The target is a methylated-DNA--protein-cysteine methyltransferase from the Bacteroidota/Chlorobiota group, possibly a single domain of this DNA repair protein.

Target sequence: MGSSWRNLSTPIGWIQLEASEGFLTKLDFLGEEPKDKGHSIDDPKDEEILEKTANQLDQYFQKKIQRFDLPLNPQGTIFQQRIWKILQQIPYGHTWTYKELAVAYGDVLAIRAVGKANGANPIPIIIPCHRVIGANGHLIGYSGGLERKIALLTLEGSTLF

The site comprises a helix near the target's C-terminus, its flanking loops and a few residues from earlier in the chain. The binder is a 72-residue minibinder that presents two helices to this surface.

Starting design: MTLEEIEERIEHVKEAIRYLRRLARKAKRMADSGDPAAASFYYFYLDYLEKALRALEELERERRRARRRERQ

Folding the sequences together gives this model.
Amino acid sequence: MGSSWRNLSTPIGWIQLEASEGFLTKLDFLGEEPKDKGHSIDDPKDEEILEKTANQLDQYFQKKIQRFDLPLNPQGTIFQQRIWKILQQIPYGHTWTYKELAVAYGDVLAIRAVGKANGANPIPIIIPCHRVIGANGHLIGYSGGLERKIALLTLEGSTLF
Amino acid sequence: MTLEEIEERIEHVKEAIRYLRRLARKAKRMADSGDPAAASFYYFYLDYLEKALRALEELERERRRARRRERQ
Repeated sequence: MGSSWRNLSTPIGWIQLEASEGFLTKLDFLGEEPKDKGHSIDDPKDEEILEKTANQLDQYFQKKIQRFDLPLNPQGTIFQQRIWKILQQIPYGHTWTYKELAVAYGDVLAIRAVGKANGANPIPIIIPCHRVIGANGHLIGYSGGLERKIALLTLEGSTLF
Repeated sequence: MTLEEIEERIEHVKEAIRYLRRLARKAKRMADSGDPAAASFYYFYLDYLEKALRALEELERERRRARRRERQ
């Protein structure tokens, strides 16, 4: 079974959404404006999901919604998937440290491992890995770059200082 | 905080200031080019830039206090 995709312009750059079997599976930061600004539908079930995702992202960047309501299927290990579910507990406008994420996972000694799983999040923005910060409020590590992390946190009204 | 911790925090705030200035500059250019949403983002980045600059000033005061303690 292949995957469906859609490219989308956002205030923090172009992204590509991917869906499969009626679930959102991936959100990639593209870095540059893509040549193909359209979409490709491999499975008819995916068309609705890609459109719903694009609509909710538009509303999120307009500050009209603070939560996403989308069927997610991020691919990863059982450990990674568990961390990505825990990330969704971090409220809009709030941040957790990597230590707090490890505590929420249930093992304070797992800070490095939860940090790696946070960085491997295949659906950033929607699964809020940008809400995890370093000790003492240090901004470290983000798959989309620190510029995008800061942009998302400022949009959400988070306390950074 | 130890002097080492204060100095590390200063460097991270300085890095955030650099990114916030870049973001604000980008948003300003887009707003000046007629993008109505960009002005809103410009305001958000300026607000955070002001907060970062205040945090840096406070950290610099803490660094001076910590240096005095180590000399005593």

All structures and binding effects described here are computed rather than measured. Mutations are in the binder, and each variant is built on and compared with the current lead, initially the starting design.

## Variant 1: H12Q+K51W

For H12Q+K51W, binding probably deteriorates sharply. In the lead, H12 on helix 1 rests against and hydrogen-bonds to target H138, while K51 on helix 2 grazes target F161. The variant cannot be placed reliably, so neither the lost imidazole nor the added bulk can be singled out.

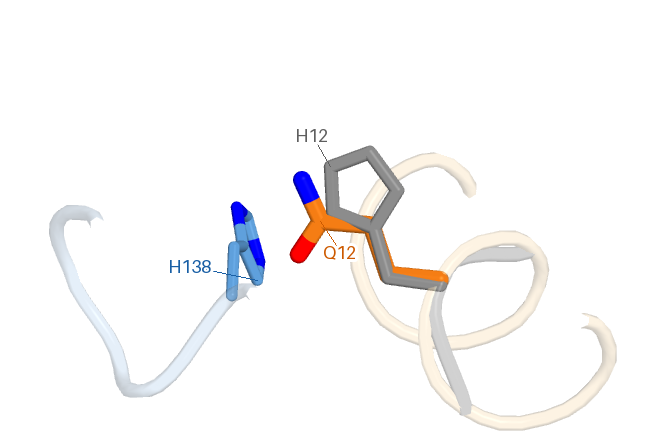
H12Q near target H138, overlaid on the earlier pose, with the old side chain gray, the new one orange and target residues blue. Only one of the repeated predictions is pictured each time, with dashes for its possible hydrogen bonds; some don't hold up in repeat predictions, and the text doesn't count them.

## Variant 2: R9H+Y48V

R9H+Y48V is a predicted regression from the current lead. R9 on helix 1 contacts target N136, and Y48 on helix 2 covers target T154, G157 and L160 and hydrogen-bonds to the S158 backbone. Valine's side chain cannot make that bond, but the variant's placement is too uncertain to confirm a cause.

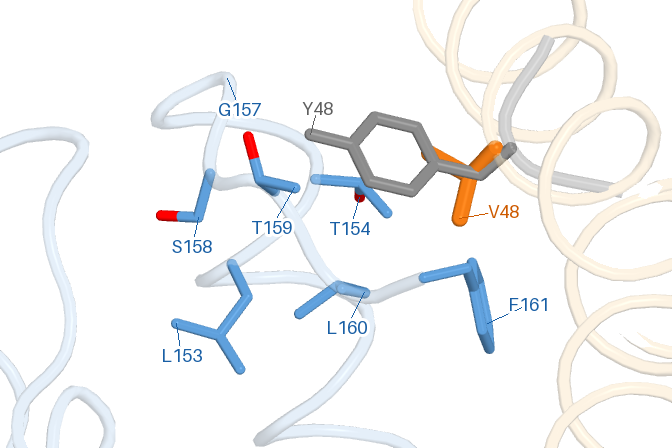
Y48V overlaid on the earlier pose, near target T154, S158 and L160.

## Variant 3: H12G

H12G produces a predicted loss in binding, and no dependable pose emerges. Glycine removes the ring that engages target H138 and tends to destabilize helices; either effect could contribute.

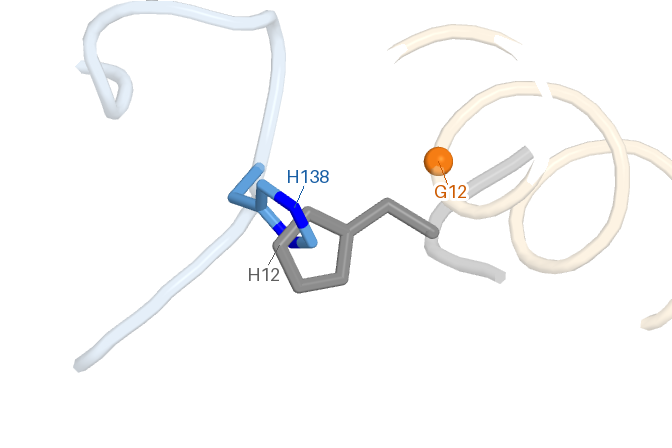
H12G beside target H138.

## Variant 4: K51L

With K51L, binding probably weakens. The lysine only brushes target F161, and the variant's position is unresolved, so the contacts do not explain the result.

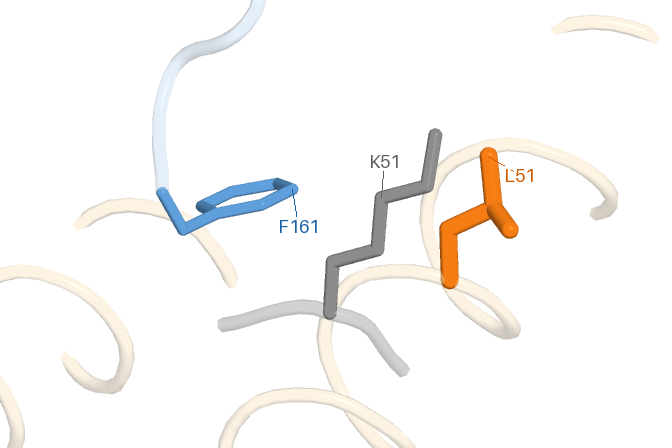
K51L beside target F161.

## Variant 5: E8A+A16V

E8A+A16V is a predicted improvement and becomes the current lead. On helix 1, A8 largely gives up the glutamate's contact with target H138, while V16 reaches target L160 as well as F161. Binder K51 settles against F161, and H12 switches its hydrogen bond from target H138 to the L160 backbone. Valine plausibly fills this hydrophobic patch better, although neither mutation is tested alone.

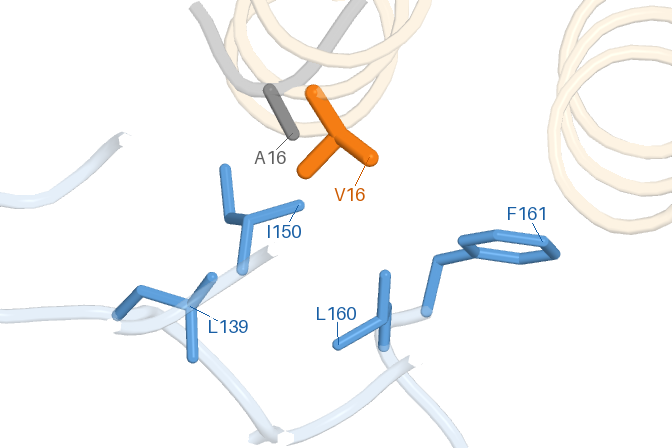
A16V among target L139, I150, L160 and F161.

## Variant 6: A52G

A52G produces a large predicted gain and is carried forward. The alanine on helix 2 lies against target F161, which glycine scarcely contacts. Binder R9 now meets target H138, and H12 contacts target L139, bonding to its backbone instead of that of L160. V16 loses target L160, and K51 loses F161. Removing the methyl group may make room for F161 and let the helices seat differently.

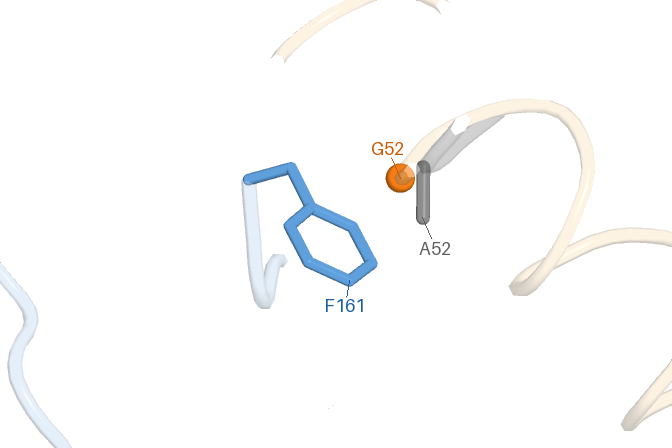
A52G beside target F161.

## Variant 7: F41I+A55I

For F41I+A55I, binding probably deteriorates markedly. On helix 2, I41 keeps target P11 and L155 but misses F61, which phenylalanine reaches, and I55 still contacts target F161. Despite new contacts elsewhere, binder L20 loses F161, R9 loses target H138 and H12 loses its backbone bond to target L139. Reduced reach at 41 or crowding at 55 could be responsible.

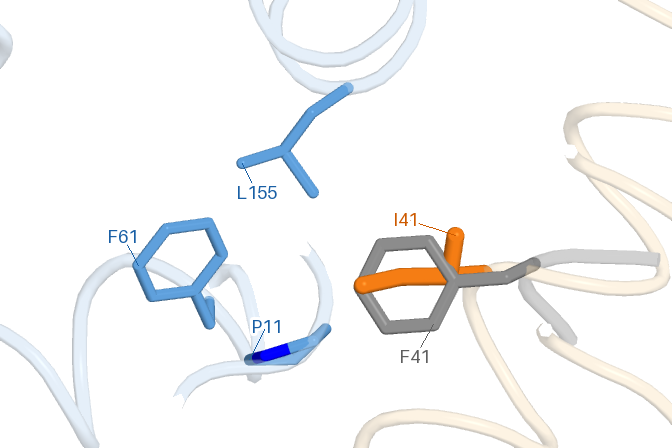
F41I with target P11, F61 and L155.

## Variant 8: R22A

R22A shows essentially no predicted change from the current lead and is not retained. It removes a salt bridge from helix 1 to target E147, leaving only a glancing contact. Binder K26 also pairs with E147, which may make the arginine dispensable.

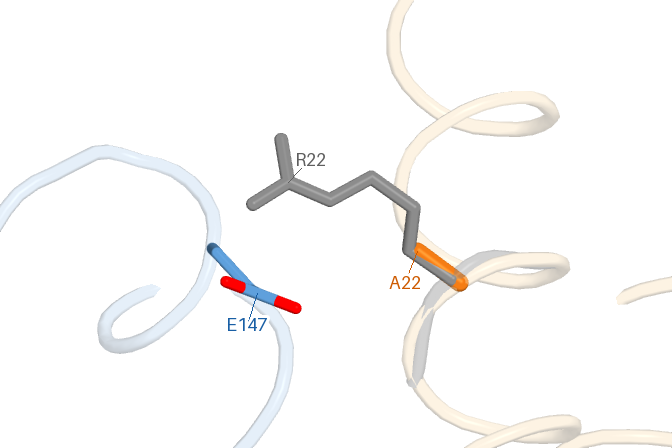
R22A beside target E147.

## Variant 9: Y45N

Y45N produces a large predicted loss. The tyrosine on helix 2 covers A151 and T154 on the target helix, whereas the smaller, polar asparagine only skims T154. Contacts rearrange elsewhere, with binder R9 and H12 both leaving target H138. The ring thus appears to help seat the whole binder.

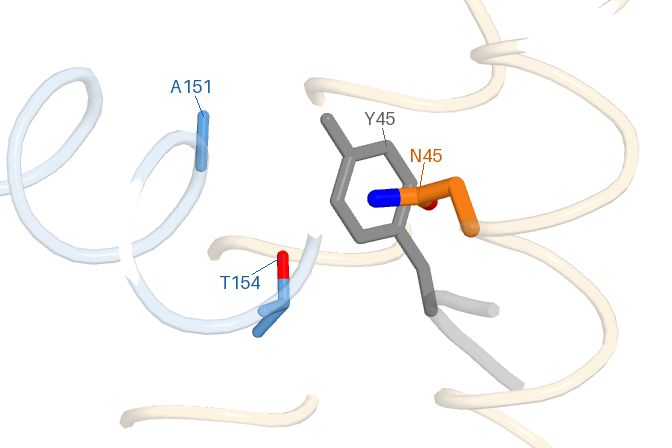
Y45N with target A151 and T154.

## Variant 10: F44D+Y48Q

With F44D+Y48Q, binding probably improves, and this variant becomes the current lead. On helix 2, D44 turns a packing contact with target K63 into a salt bridge. Q48 keeps the tyrosine's contacts with target T154 and L160 and its bond to the S158 backbone, while binder L20 gains L160. Charge pairing is a plausible source of the gain, but the two mutations are not separated.

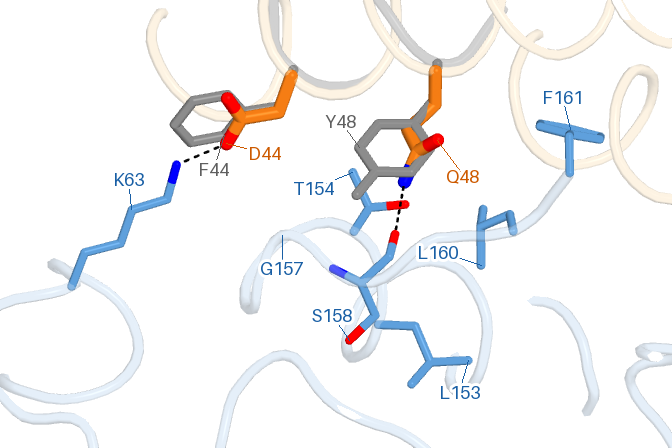
F44D+Y48Q with target K63, T154, S158 and L160.

## Variant 11: L20F+Q48V

L20F+Q48V is a large predicted regression, with no trustworthy pose. L20 on helix 1 nestles among target I150, L160 and F161, where phenylalanine may be too bulky. Valine again removes the side chain that bonds to the target S158 backbone, and the two effects cannot be distinguished.

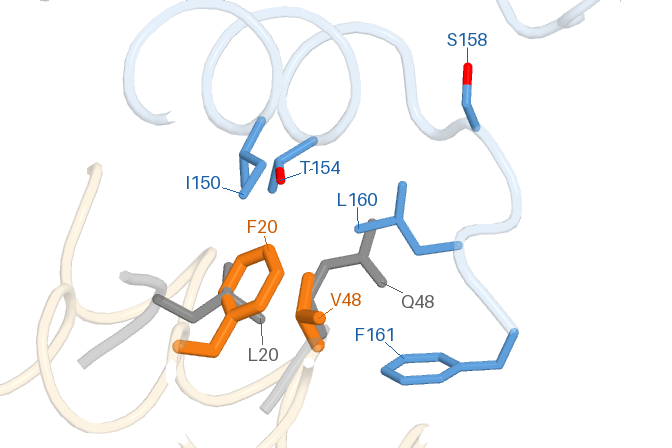
L20F+Q48V with target I150, T154, S158, L160 and F161.

## Variant 12: K26R

K26R produces no appreciable change in predicted binding, and the lead keeps lysine. Both residues form a salt bridge from helix 1 to target E147, suggesting that either cation serves.

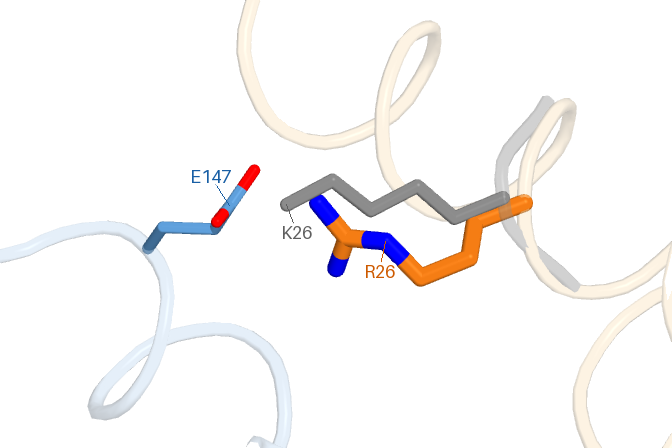
K26R beside target E147.

## Variant 13: A37S+Q48K

For A37S+Q48K, binding probably stays about the same, and neither mutation is kept. Position 37 on helix 2 has no lasting target contact as alanine or serine. K48 reproduces the glutamine's contacts with target T154 and L160 and its bond to the S158 backbone, consistent with a preference for a long hydrogen-bond donor.

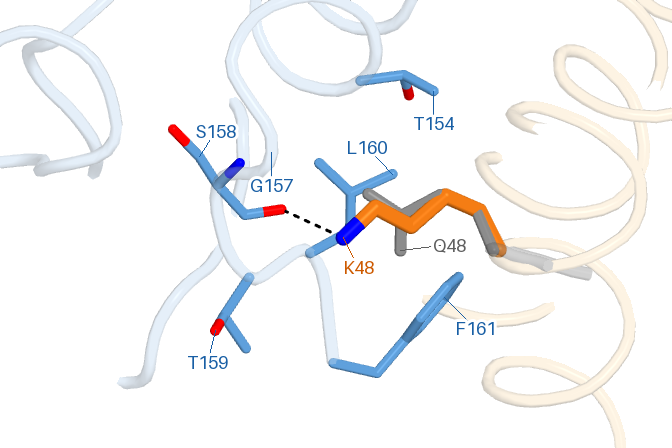
Q48K with target T154, S158 and L160.

## Variant 14: R22G

R22G is predicted to be roughly level with the current lead, which stands. Glycine gives up the salt bridge to target E147 and makes no persistent contact. As with alanine, the result suggests that this side chain contributes little.

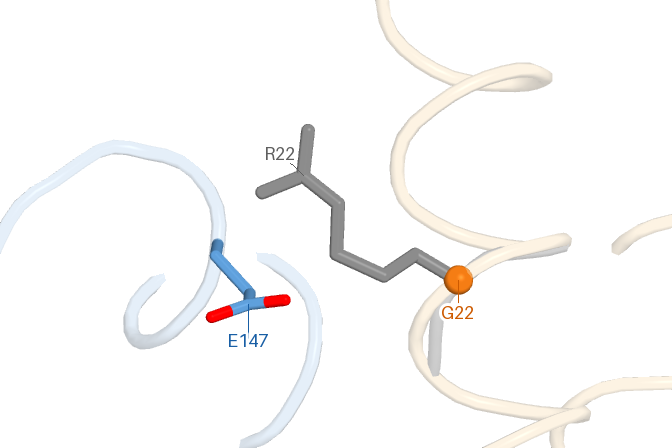
R22G beside target E147.

## Variant 15: Y19M+S40D

Y19M+S40D produces a predicted loss. On helix 1, M19 retains target L146 and I150 but not the tyrosine's contact with E147, and binder E15 separates from L146. On helix 2, S40 grazes target K63, but D40 forms no stable contact despite its complementary charge. The lost aromatic surface may matter, although it is not tested alone.

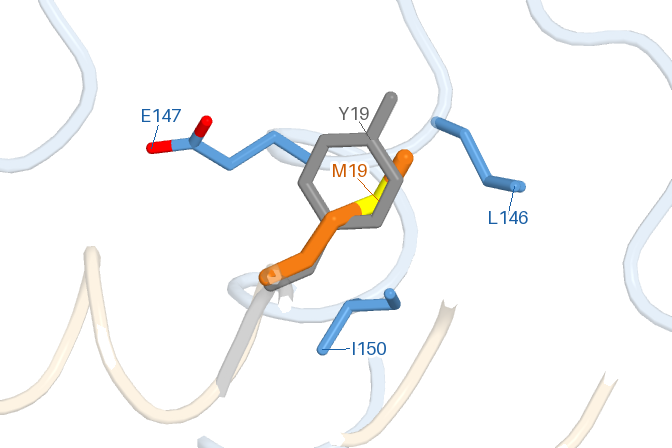
Y19M with target L146, E147 and I150.

## Variant 16: V13Q+F41I

With V13Q+F41I, binding probably deteriorates. Q13 on helix 1 still meets target F161, but brings a polar amide to an aromatic ring. I41 loses the phenylalanine's hold on target P11 and L155, while binder Q48 gains a hydrogen bond to target T154. Both variants containing F41I fare worse, which implicates it without isolating it.

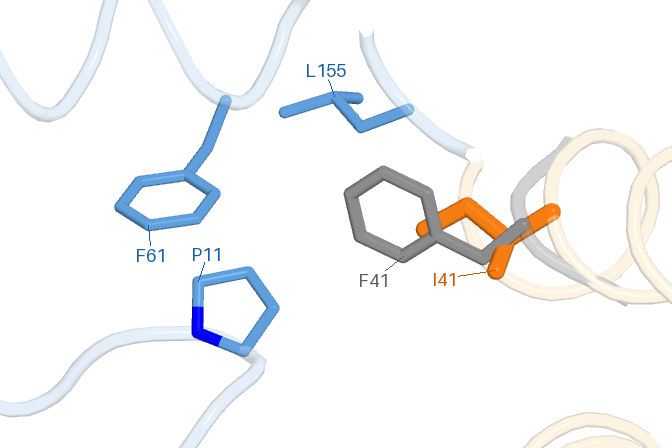
F41I with target P11, F61 and L155.

## Variant 17: E15M+G52W

E15M+G52W is a large predicted regression. M15 on helix 1 contacts target L146 as glutamate does, while W52 presses against target L160 and F161. Binder R9 and H12 trade their H138 contact and L139 backbone bond, respectively, for backbone bonds at the target's C-terminus, and V13 loses F161. Tryptophan may displace that terminus, in keeping with the benefit of glycine at 52, though E15M could also contribute.

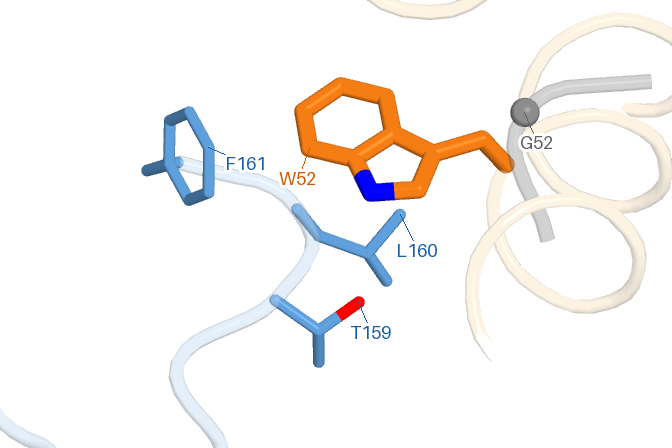
G52W with target T159, L160 and F161.

## Final design and target preferences

The best design is variant 10, which carries E8A+A16V+F44D+Y48Q+A52G. It is predicted to bind far better than the starting design, with a confidently modelled interface.

Final sequence: MTLEEIEARIEHVKEVIRYLRRLARKAKRMADSGDPAAASFYYDYLDQLEKGLRALEELERERRRARRRERQ

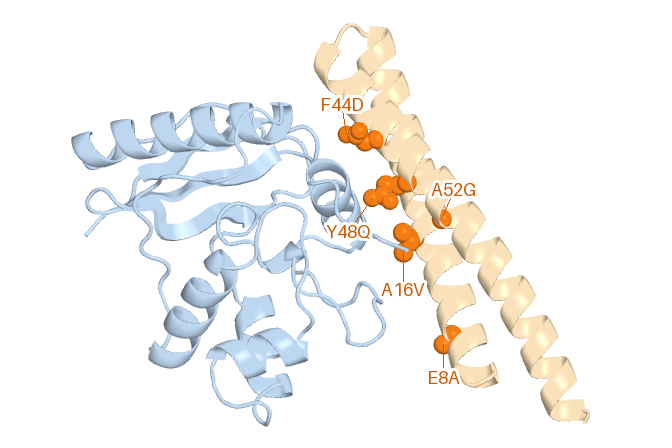
The final complex, with the target pale blue, the binder pale orange and side chains that differ from the start as orange spheres.

The predictions favor a closely fitted hydrophobic surface around target I150, L160 and F161, supplied by binder V13, V16, L20 and A55, with glycine at 52 leaving room. They also favor aromatic residues along the target helix: Y45 over A151 and T154 and, less certainly, F41 at L155 and P11 and Y19 at L146, E147 and I150.

Among polar contacts, the models favor H12 beside target H138 and L139, and a long donor at 48 (glutamine, lysine or tyrosine) for the target S158 backbone. Aspartate at 44 plausibly suits target K63. Lysine and arginine at 26 serve equally against target E147, and with K26 present, R22 is dispensable.

Single mutations argue against glycine at 12, asparagine at 45 and, in the starting design, leucine at 51. Paired mutations suggest avoiding valine at 48, isoleucine at 41 and added bulk at 20, 52 or 55, where the space around target F161 appears limited.